Nanobody variants against the N-acetylgalactosamine-specific IIB component of the PTS system

The surface covered by the starting nanobody was a largely nonpolar stretch of helix, together with the loop leading into it, on the N-acetylgalactosamine-specific IIB component of a bacterial phosphotransferase system (PTS). All structures and binding effects described here were computed, and none has been tested by experiment.

Target sequence: MTQPNIVWTRIDERLLHGQIRITWGKHTEANLILVANDDAAEGPNAAFMQAGMKASAGGEYAVRFFSIQKTIDVIHKASPQQKVFILCNNPTDVARLVDGGVPITHCNVGNMHFHEGKRQIAKTVSVDQEDLEAFHRMVGRGVTCTVQNTPDQTPVNVIELAASA

Starting nanobody sequence, numbered sequentially from its first residue: EVQLVESGGGLVKPGGSLRLSCAASGFAVSTHTLAWFRQAPGKEREFVSAILLGGEIVYVDSVKGRFTISRDNAKNSLYLQMNSLRAEDTAVYYCAASPTIPASYKDLDYWGQGTLVTVSS

Predicted complex (target, then binder):
């Protein structure tokens, strides 16, 4: 079975925005951005979200919007020429992909904004117990999870960061 | 201070028409993404239509061909012409704006108070 070429997997609460196009998209050399998100694919605001995210991509990338389950079902059908950049907006959804057999080996933690009930562990990252459980599930499956908001920053292990915060 | 004020809601029979208006102050409508959302009782807020920065117009599939979004830069206003109204169009309609192209309705900076549209026999 040929494995898909997943060049990057990122948690960003804003999903696809212009900074991803300018920085991470270029850094990873992706040619396909896959927004794996149930609301963006199938929710009541999907048309708005998709139009905004396609506009943010600036025409430089093929952009796809799949539910988490659809991603699990079809990712192994990606062609070898597709350099796939997966975007999720929370760690639970990445853990769902990993549990479903999507061959993710590294999870980049970018933006997880502060909300009531979360604690801040890095400048751009706040977590609650559900988030931490998702990271532990991913690590238990052999996934490395690191906080790194921009490519020029040193990545920091999210579990170690949460333990010391 | 930025304000968005909707008007034009009311009671209308199925098949009827309404025109919603949204008067903006504190910014020029030509410099913002502009959108209409709606929320029926007990349901989450859902997208209806938008004019993105750059002028691209987007509709949710359920309103295509029936609703028309427009703006008037001279009156600094956003409009939604709603034709062939159906019972499922009953909701509070909100206009919204942002100086950016948002990826989510959570990224819209400014919201009106809403105007009620009731479609009933």
């Amino acid at each position: 079975m040929t494995q898909p070429n997943i060049v990057w997997t990122r948690i960003d609460e804003r999903l696809l925005h212009g900074q991803i196009r300018i920085t991470w998209g270029k850094h990873t050399e992706a040619n396909l951005i896959l927004v794996a998100n149930d609301d963006a694919a199938e929710g009541p605001n999907a048309a708005f979200m998709q139009a905004g995210m396609k506009a943010s991509a600036g025409g430089e990338y093929a952009v796809r919007f799949f539910s988490i389950q659809k991603t699990i079902d079809v990712i192994h059908k990606a062609s070898p020429q597709q350099k796939v950049f997966i975007l999720c907006n929370n760690p639970t959804d990445v853990a769902r992909l990993v549990d479903g057999g999507v061959p993710i080996t590294h999870c980049n933690v970018g933006n997880m904004h502060f909300h009531e009930g979360k604690r801040q562990i890095a400048k751009t990252v706040s977590v609650d117990q559900e988030d931490l459980e998702a990271f532990h599930r991913m690590v238990g499956r052999g996934v490395t999870c690191t906080v790194q908001n921009t490519p020029d920053q040193t990545p920091v292990n999210v579990i170690e960061l949460a333990a010391s915060a | 201070e930025v304000q968005l004020v909707e008007s034009g809601g009311g009671l209308v029979k199925p098949g009827g028409s309404l025109r919603l208006s949204c008067a903006a102050s504190g910014f020029a409508v030509s410099t913002h993404t502009l959108a209409w959302f709606r929320q029926a009782p007990g349901k989450e807020r859902e997208f209806v239509s938008a004019i993105l920065l750059g002028g691209e117009i987007v509709y949710v599939d359920s309103v295509k061909g029936r609703f028309t979004i427009s703006r008037d830069n001279a009156k600094n206003s956003l409009y939604l012409q709603m034709n062939s109204l159906r019972a499922e169009d009953t909701a509070v309609y909100y206009c919204a704006a942002s100086p950016t192209i948002p990826a989510s309705y959570k990224d819209l900076d400014y919201w009106g108070q809403g105007t009620l549209v009731t479609v009933s026999s």

In the starting model, target Phe48 was surrounded by the binder's framework residues Phe37 and Phe47, Ala50 of CDR2, and Pro102 and Leu108 of CDR3. Along the helix, binder Leu52 and Val58 together covered target Ala47 and Ala51, while binder Ile101 lay against Gly52 and Ala55. Binder Arg45 and Phe47 made backbone hydrogen bonds to target Asn45 in the preceding loop. This design was the first baseline, the best design so far against which each mutation was compared.

The first step, Ala103→Ile in CDR3, lowered predicted affinity. Alanine had rested against target Met53, and isoleucine kept that contact while also reaching Arg14 and Gly52. Touching more of the target did not mean fitting it better, perhaps because a bulky, branched side chain crowded this spot. Alanine stayed.

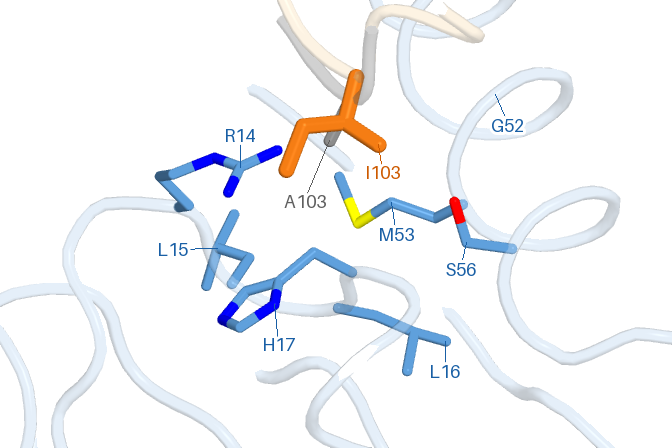
Ala103→Ile is shown near target Arg14, Gly52 and Met53, with the old side chain in gray, the new one in orange and target residues in blue. The close-ups each come from a single predicted structure, whose polar contacts are dashed; only those that persist from model to model count as bonds in the text.

Val58→Tyr, in CDR2, underperformed in silico by a wide margin and was dropped. Valine's compact hydrocarbon side chain had met the methyl groups of target Ala47 and Ala51. The tyrosine variant could not be placed reliably, so its contacts were unknown, but a large ring may have been hard to accommodate so close to the helix.

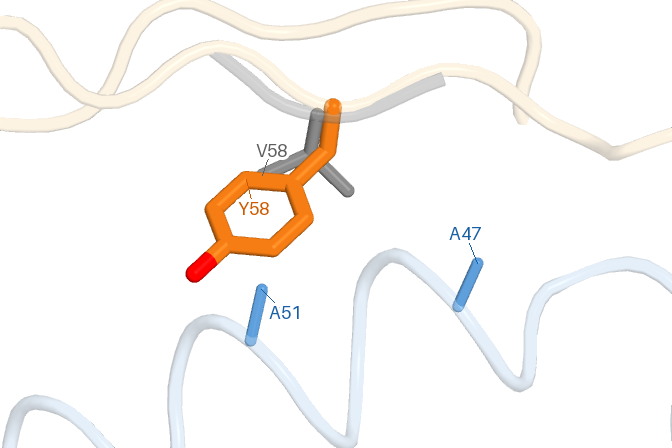
Val58→Tyr is shown with target Ala47 and Ala51.

At the next CDR2 position, Tyr59→Arg gave a lower predicted affinity than the baseline. Both side chains only grazed target Ala47, so the contacts did not explain the loss. Tyrosine was retained.

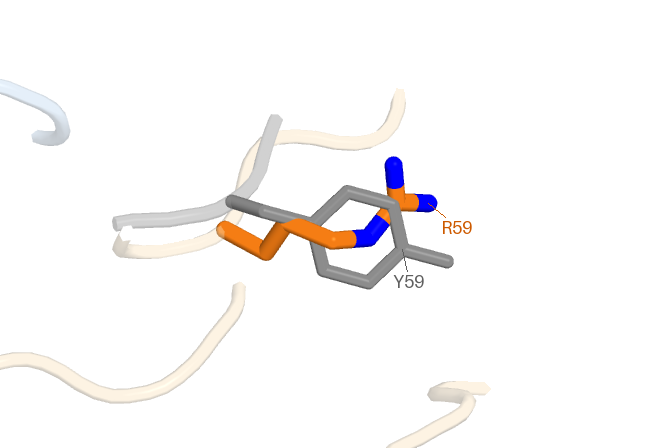
Tyr59→Arg is shown with no target residue near enough to be drawn.

The fourth step, Val58→Trp, underperformed the starting design in silico. Where valine had fitted against target Ala47 and Ala51, tryptophan yielded no dependable model of the complex. Both aromatic replacements had thus fared worse, suggesting a preference for a compact side chain, although size alone could not explain why the larger tryptophan cost less than tyrosine.

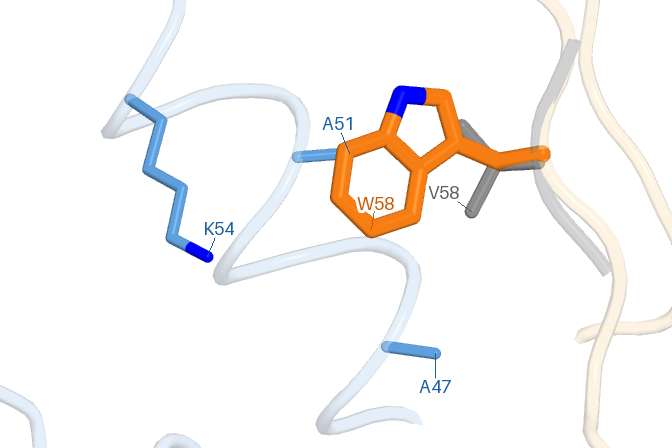
Val58→Trp is shown beside target Ala47, Ala51 and Lys54.

With Tyr105→Phe in CDR3, predicted affinity fell. Tyrosine had leaned on target Asn45, and the mutation removed only its hydroxyl group. A wholly nonpolar aromatic ring might have been a poorer neighbor for the asparagine amide, but the variant's placement was too uncertain to check that idea.

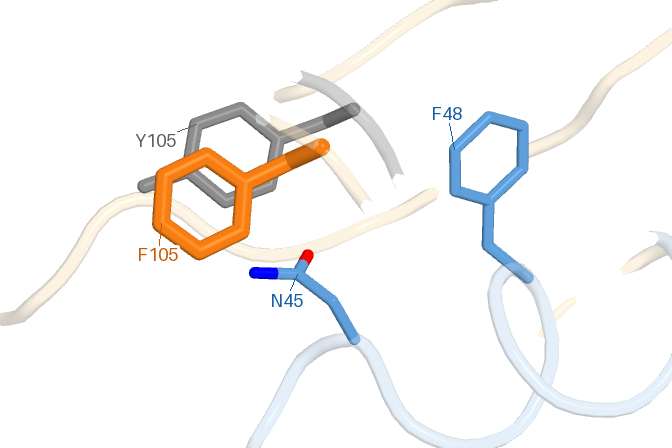
Tyr105→Phe is shown with target Asn45 and Phe48.

Leu108→Arg, further along CDR3, underperformed in silico, leaving the starting design as the baseline. Leucine had been part of the hydrophobic cluster around target Phe48. Arginine's contacts could not be assigned with confidence, but bringing a charge into such a cluster would plausibly cost both close packing and the water that normally surrounds the charge.

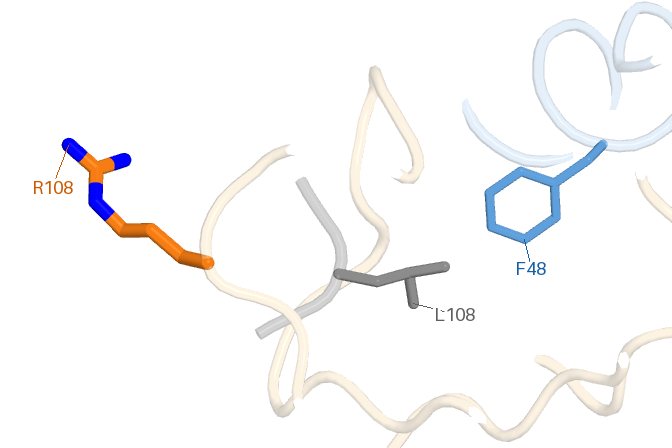
Leu108→Arg is shown near target Phe48, with the variant superimposed on the earlier design's pose.

In the seventh step, Asp107→Phe in CDR3 raised predicted affinity greatly. Aspartate had made no consistent contact with the target, whereas phenylalanine lay against Arg14, in a target loop beside the helix. An aromatic ring can rest on arginine's flat guanidinium group or its aliphatic stem, and this added packing probably contributed. Removing a negative charge near target Glu13 may also have helped. The Phe107 variant became the baseline.

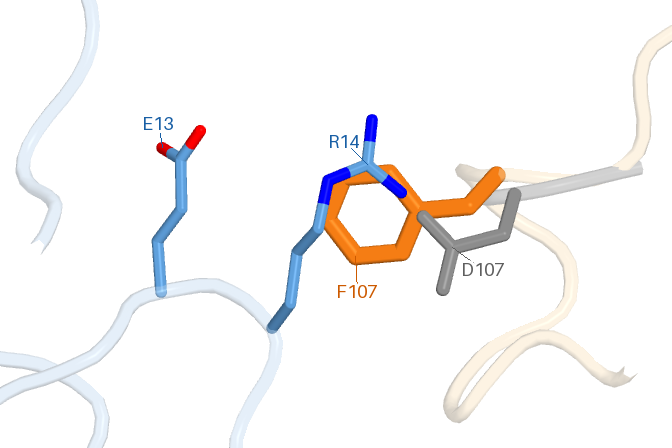
Asp107→Phe is shown with target Glu13 and Arg14.

Ala103→Ser outperformed that baseline in silico. Serine preserved alanine's contact with target Met53 and added a hydrogen bond to the backbone of target Arg14. Its hydroxyl seemed to supply a polar partner for the loop while taking up little extra room. Ser103 was carried forward alongside Phe107.

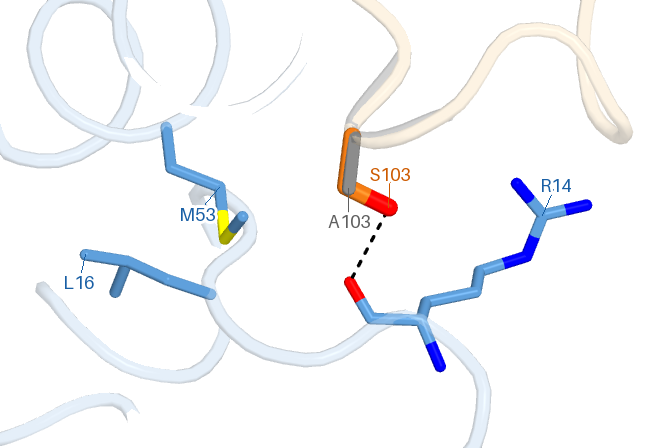
Ala103→Ser is shown among target Arg14, Leu16 and Met53.

Next came Ser103→Tyr, for which predicted affinity was much lower. Tyrosine touched target Arg14 and hydrogen-bonded to the backbone of Glu13, but gave up serine's hydrogen bond and its contact with Met53. Elsewhere, binder Phe107 lost target Arg14, binder Ser104 lost its contact with target Met49, and the backbone hydrogen bond between binder Arg45 and target Asn45 disappeared. Such scattered losses suggested that the ring had displaced the binder. Serine stayed.

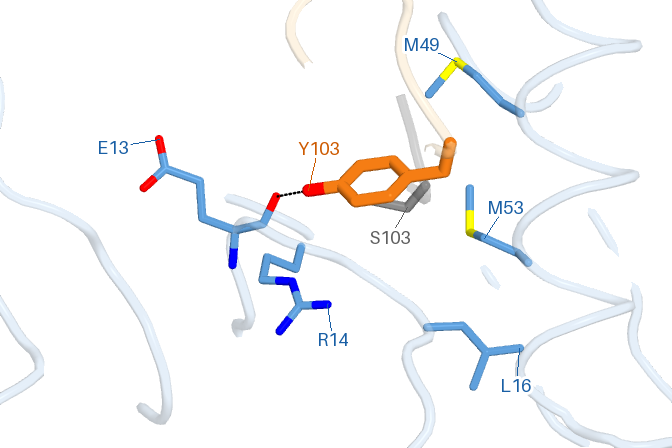
Ser103→Tyr is shown with target Glu13, Arg14, Met49 and Met53.

Phe107→Tyr left predicted affinity about the same. In the current baseline, phenylalanine lay against both Glu13 and Arg14 of the target. Tyrosine kept the Arg14 contact, reached His113 and hydrogen-bonded to the Glu13 backbone. A new hydrogen bond often only repays the cost of taking a hydroxyl out of water, so the shared ring was probably what mattered. Phe107 remained.

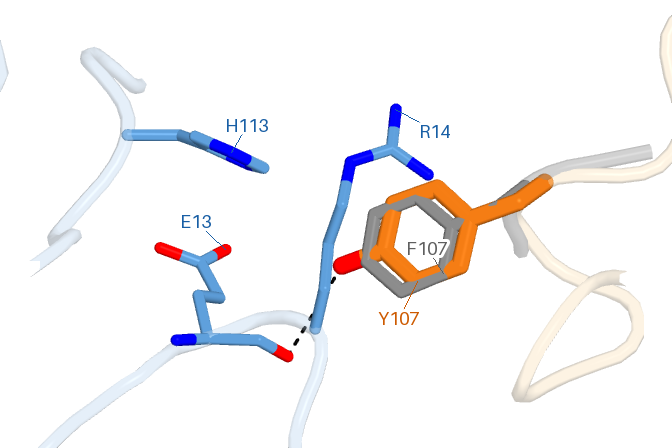
Phe107→Tyr is shown beside target Glu13, Arg14 and His113.

The eleventh step, Tyr105→Pro, outperformed the baseline in silico. Proline maintained the contact with target Asn45 and also joined the packing around Phe48. Its neighbor, binder Lys106, gained a salt bridge to target Glu13, while binder Arg45 lost its backbone hydrogen bond to Asn45. Unlike the phenylalanine tried here on an earlier baseline, proline is compact and restricts the backbone, so it may have held CDR3 in a shape that suited the surface. The baseline now carried Ser103/Pro105/Phe107.

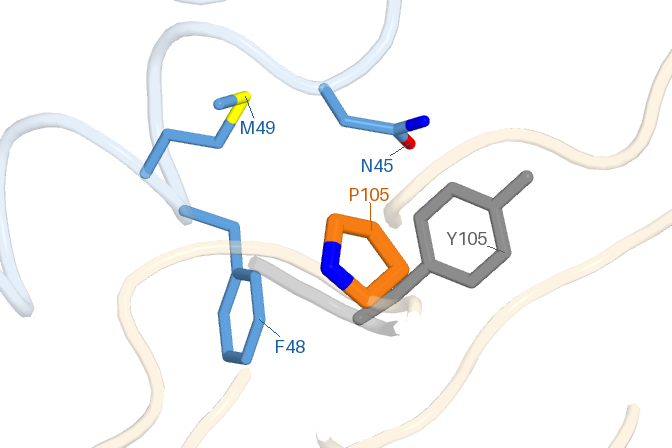
Tyr105→Pro is shown with target Asn45, Phe48 and Met49.

Ile101→Val, also in CDR3, performed on a par with the baseline in silico. Isoleucine had covered target Gly52 and Ala55, and valine, shorter by one carbon, reached only Gly52. The contact with Ala55 therefore appeared to add little. Ile101 was kept.

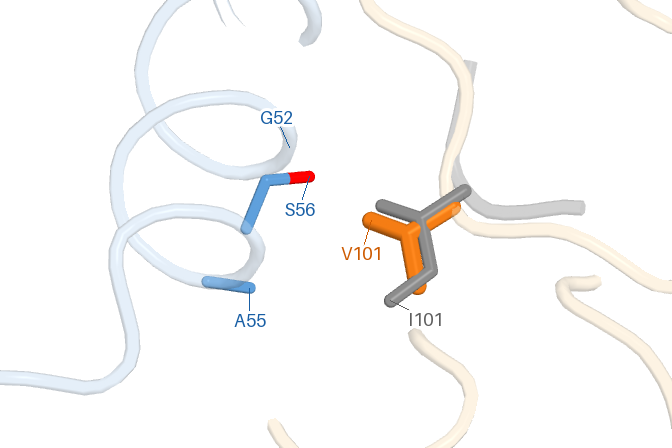
Ile101→Val is shown near target Gly52, Ala55 and Ser56.

After Lys106→Asn, predicted affinity was essentially unchanged. The salt bridge to target Glu13 was gone, and the shorter, neutral asparagine found no lasting contact in its place. Salt bridges open to water are often worth little, which may have been the case here. The result also argued against this bridge being the main source of proline's benefit. Lysine remained in the baseline.

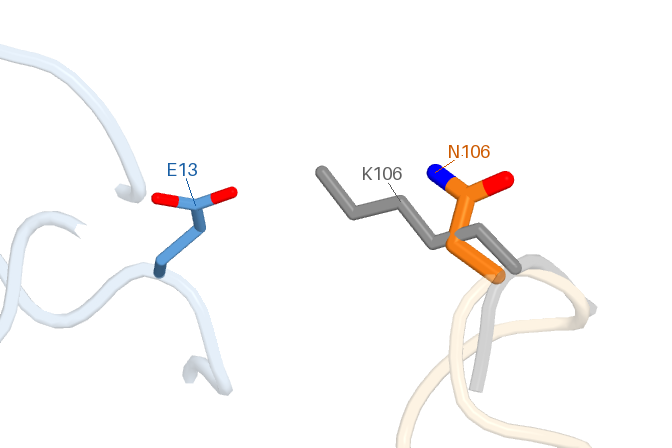
Lys106→Asn is shown with target Glu13.

Ser103→Arg underperformed heavily in silico and was not kept. Like serine, arginine hydrogen-bonded to the backbone of target Arg14 and touched Met53, and it added packing against Arg14 and His17. However, it brought its positive charge close to that of Arg14, and binder Phe107 lost its contacts with target Glu13 and Arg14. In the framework, Glu46 gained a contact with target Pro44 and Phe47 a backbone-to-backbone hydrogen bond with it. Crowding and charge repulsion probably outweighed those gains.

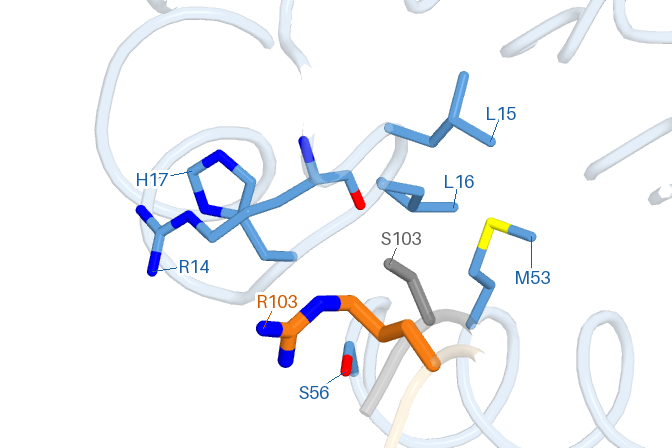
Ser103→Arg is shown among target Arg14, His17 and Met53.

Lys106→Arg roughly matched the baseline in predicted affinity. Arginine preserved the salt bridge with target Glu13 and added some packing against it. With lysine, asparagine and arginine all performing alike, this position appeared tolerant of different polar side chains, and the baseline did not change.

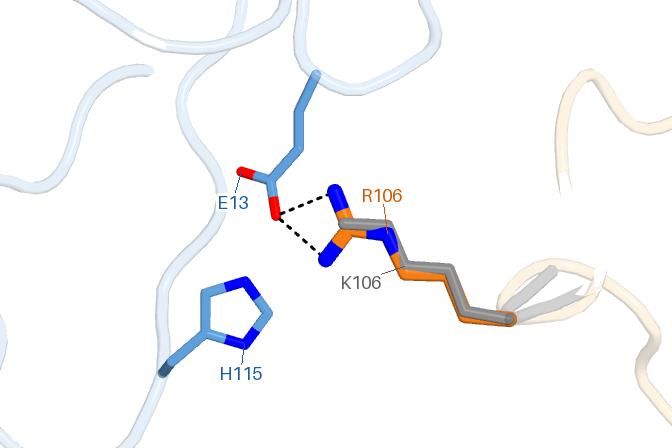
Lys106→Arg is shown with target Glu13 and His115.

Ser103→Phe gave a far lower predicted affinity. The ring lay against target Arg14 and Met53 but could not replace serine's hydrogen bond, and binder Phe107 lost its contact with target Glu13. Since phenylalanine is uncharged, repulsion could not account for every loss at position 103. Bulk was the feature shared by isoleucine, tyrosine, arginine and phenylalanine, and was the likeliest common cause.

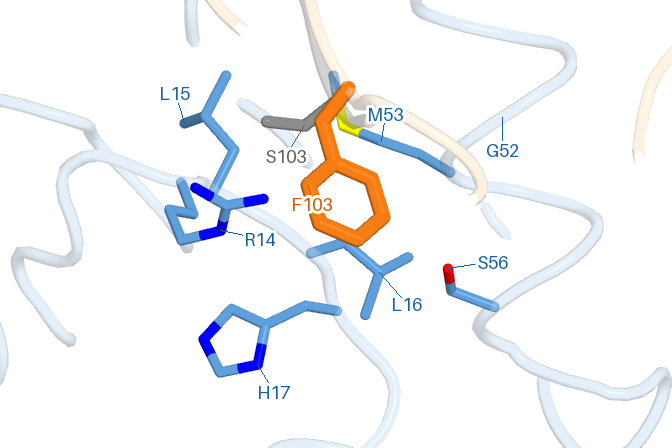
Ser103→Phe is shown with target Arg14, Leu16, Gly52 and Met53.

The best design in the series carried Ala103→Ser/Tyr105→Pro/Asp107→Phe, all in CDR3. Its predicted affinity was far higher than that of the starting design, and its interface was modeled with confidence. It retained the cluster around target Phe48, while binder Phe107 lay against target Glu13, Arg14 and His113.

Final nanobody sequence: EVQLVESGGGLVKPGGSLRLSCAASGFAVSTHTLAWFRQAPGKEREFVSAILLGGEIVYVDSVKGRFTISRDNAKNSLYLQMNSLRAEDTAVYYCAASPTIPSSPKFLDYWGQGTLVTVSS

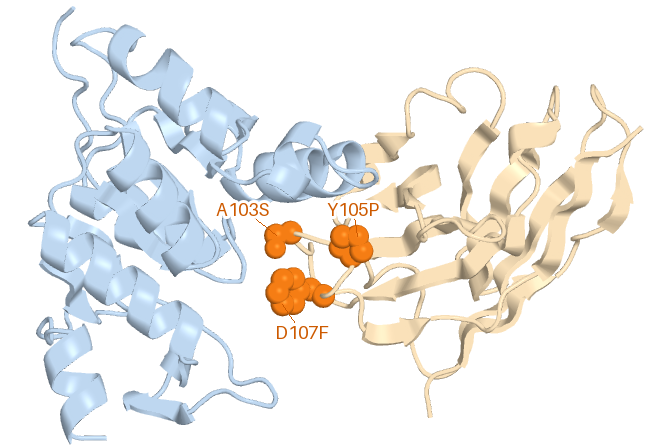
The whole final complex is shown with the target in pale blue, the binder in pale orange and the side chains that differ from the start as orange spheres.

Overall, the predictions favored a binder that covered the target helix with nonpolar side chains and also engaged the loop containing Glu13 and Arg14. Binder Phe37, Phe47, Ala50, Pro102 and Leu108 enclosed target Phe48, although of these only Leu108 was varied. Around that core, the preferred residues were a compact valine at binder position 58 against the helix's alanines, a small hydrogen-bonding serine at 103 beside the Arg14 backbone, proline at 105 against Asn45 and Phe48, and an aromatic ring at 107 on Arg14. Position 101 accepted isoleucine or valine, and 106 did not need its charge. The changes to avoid, according to the models, were aromatic rings at 58, arginine at 59 or 108, phenylalanine at 105, aspartate at 107 and, most consistently, a bulky side chain at 103.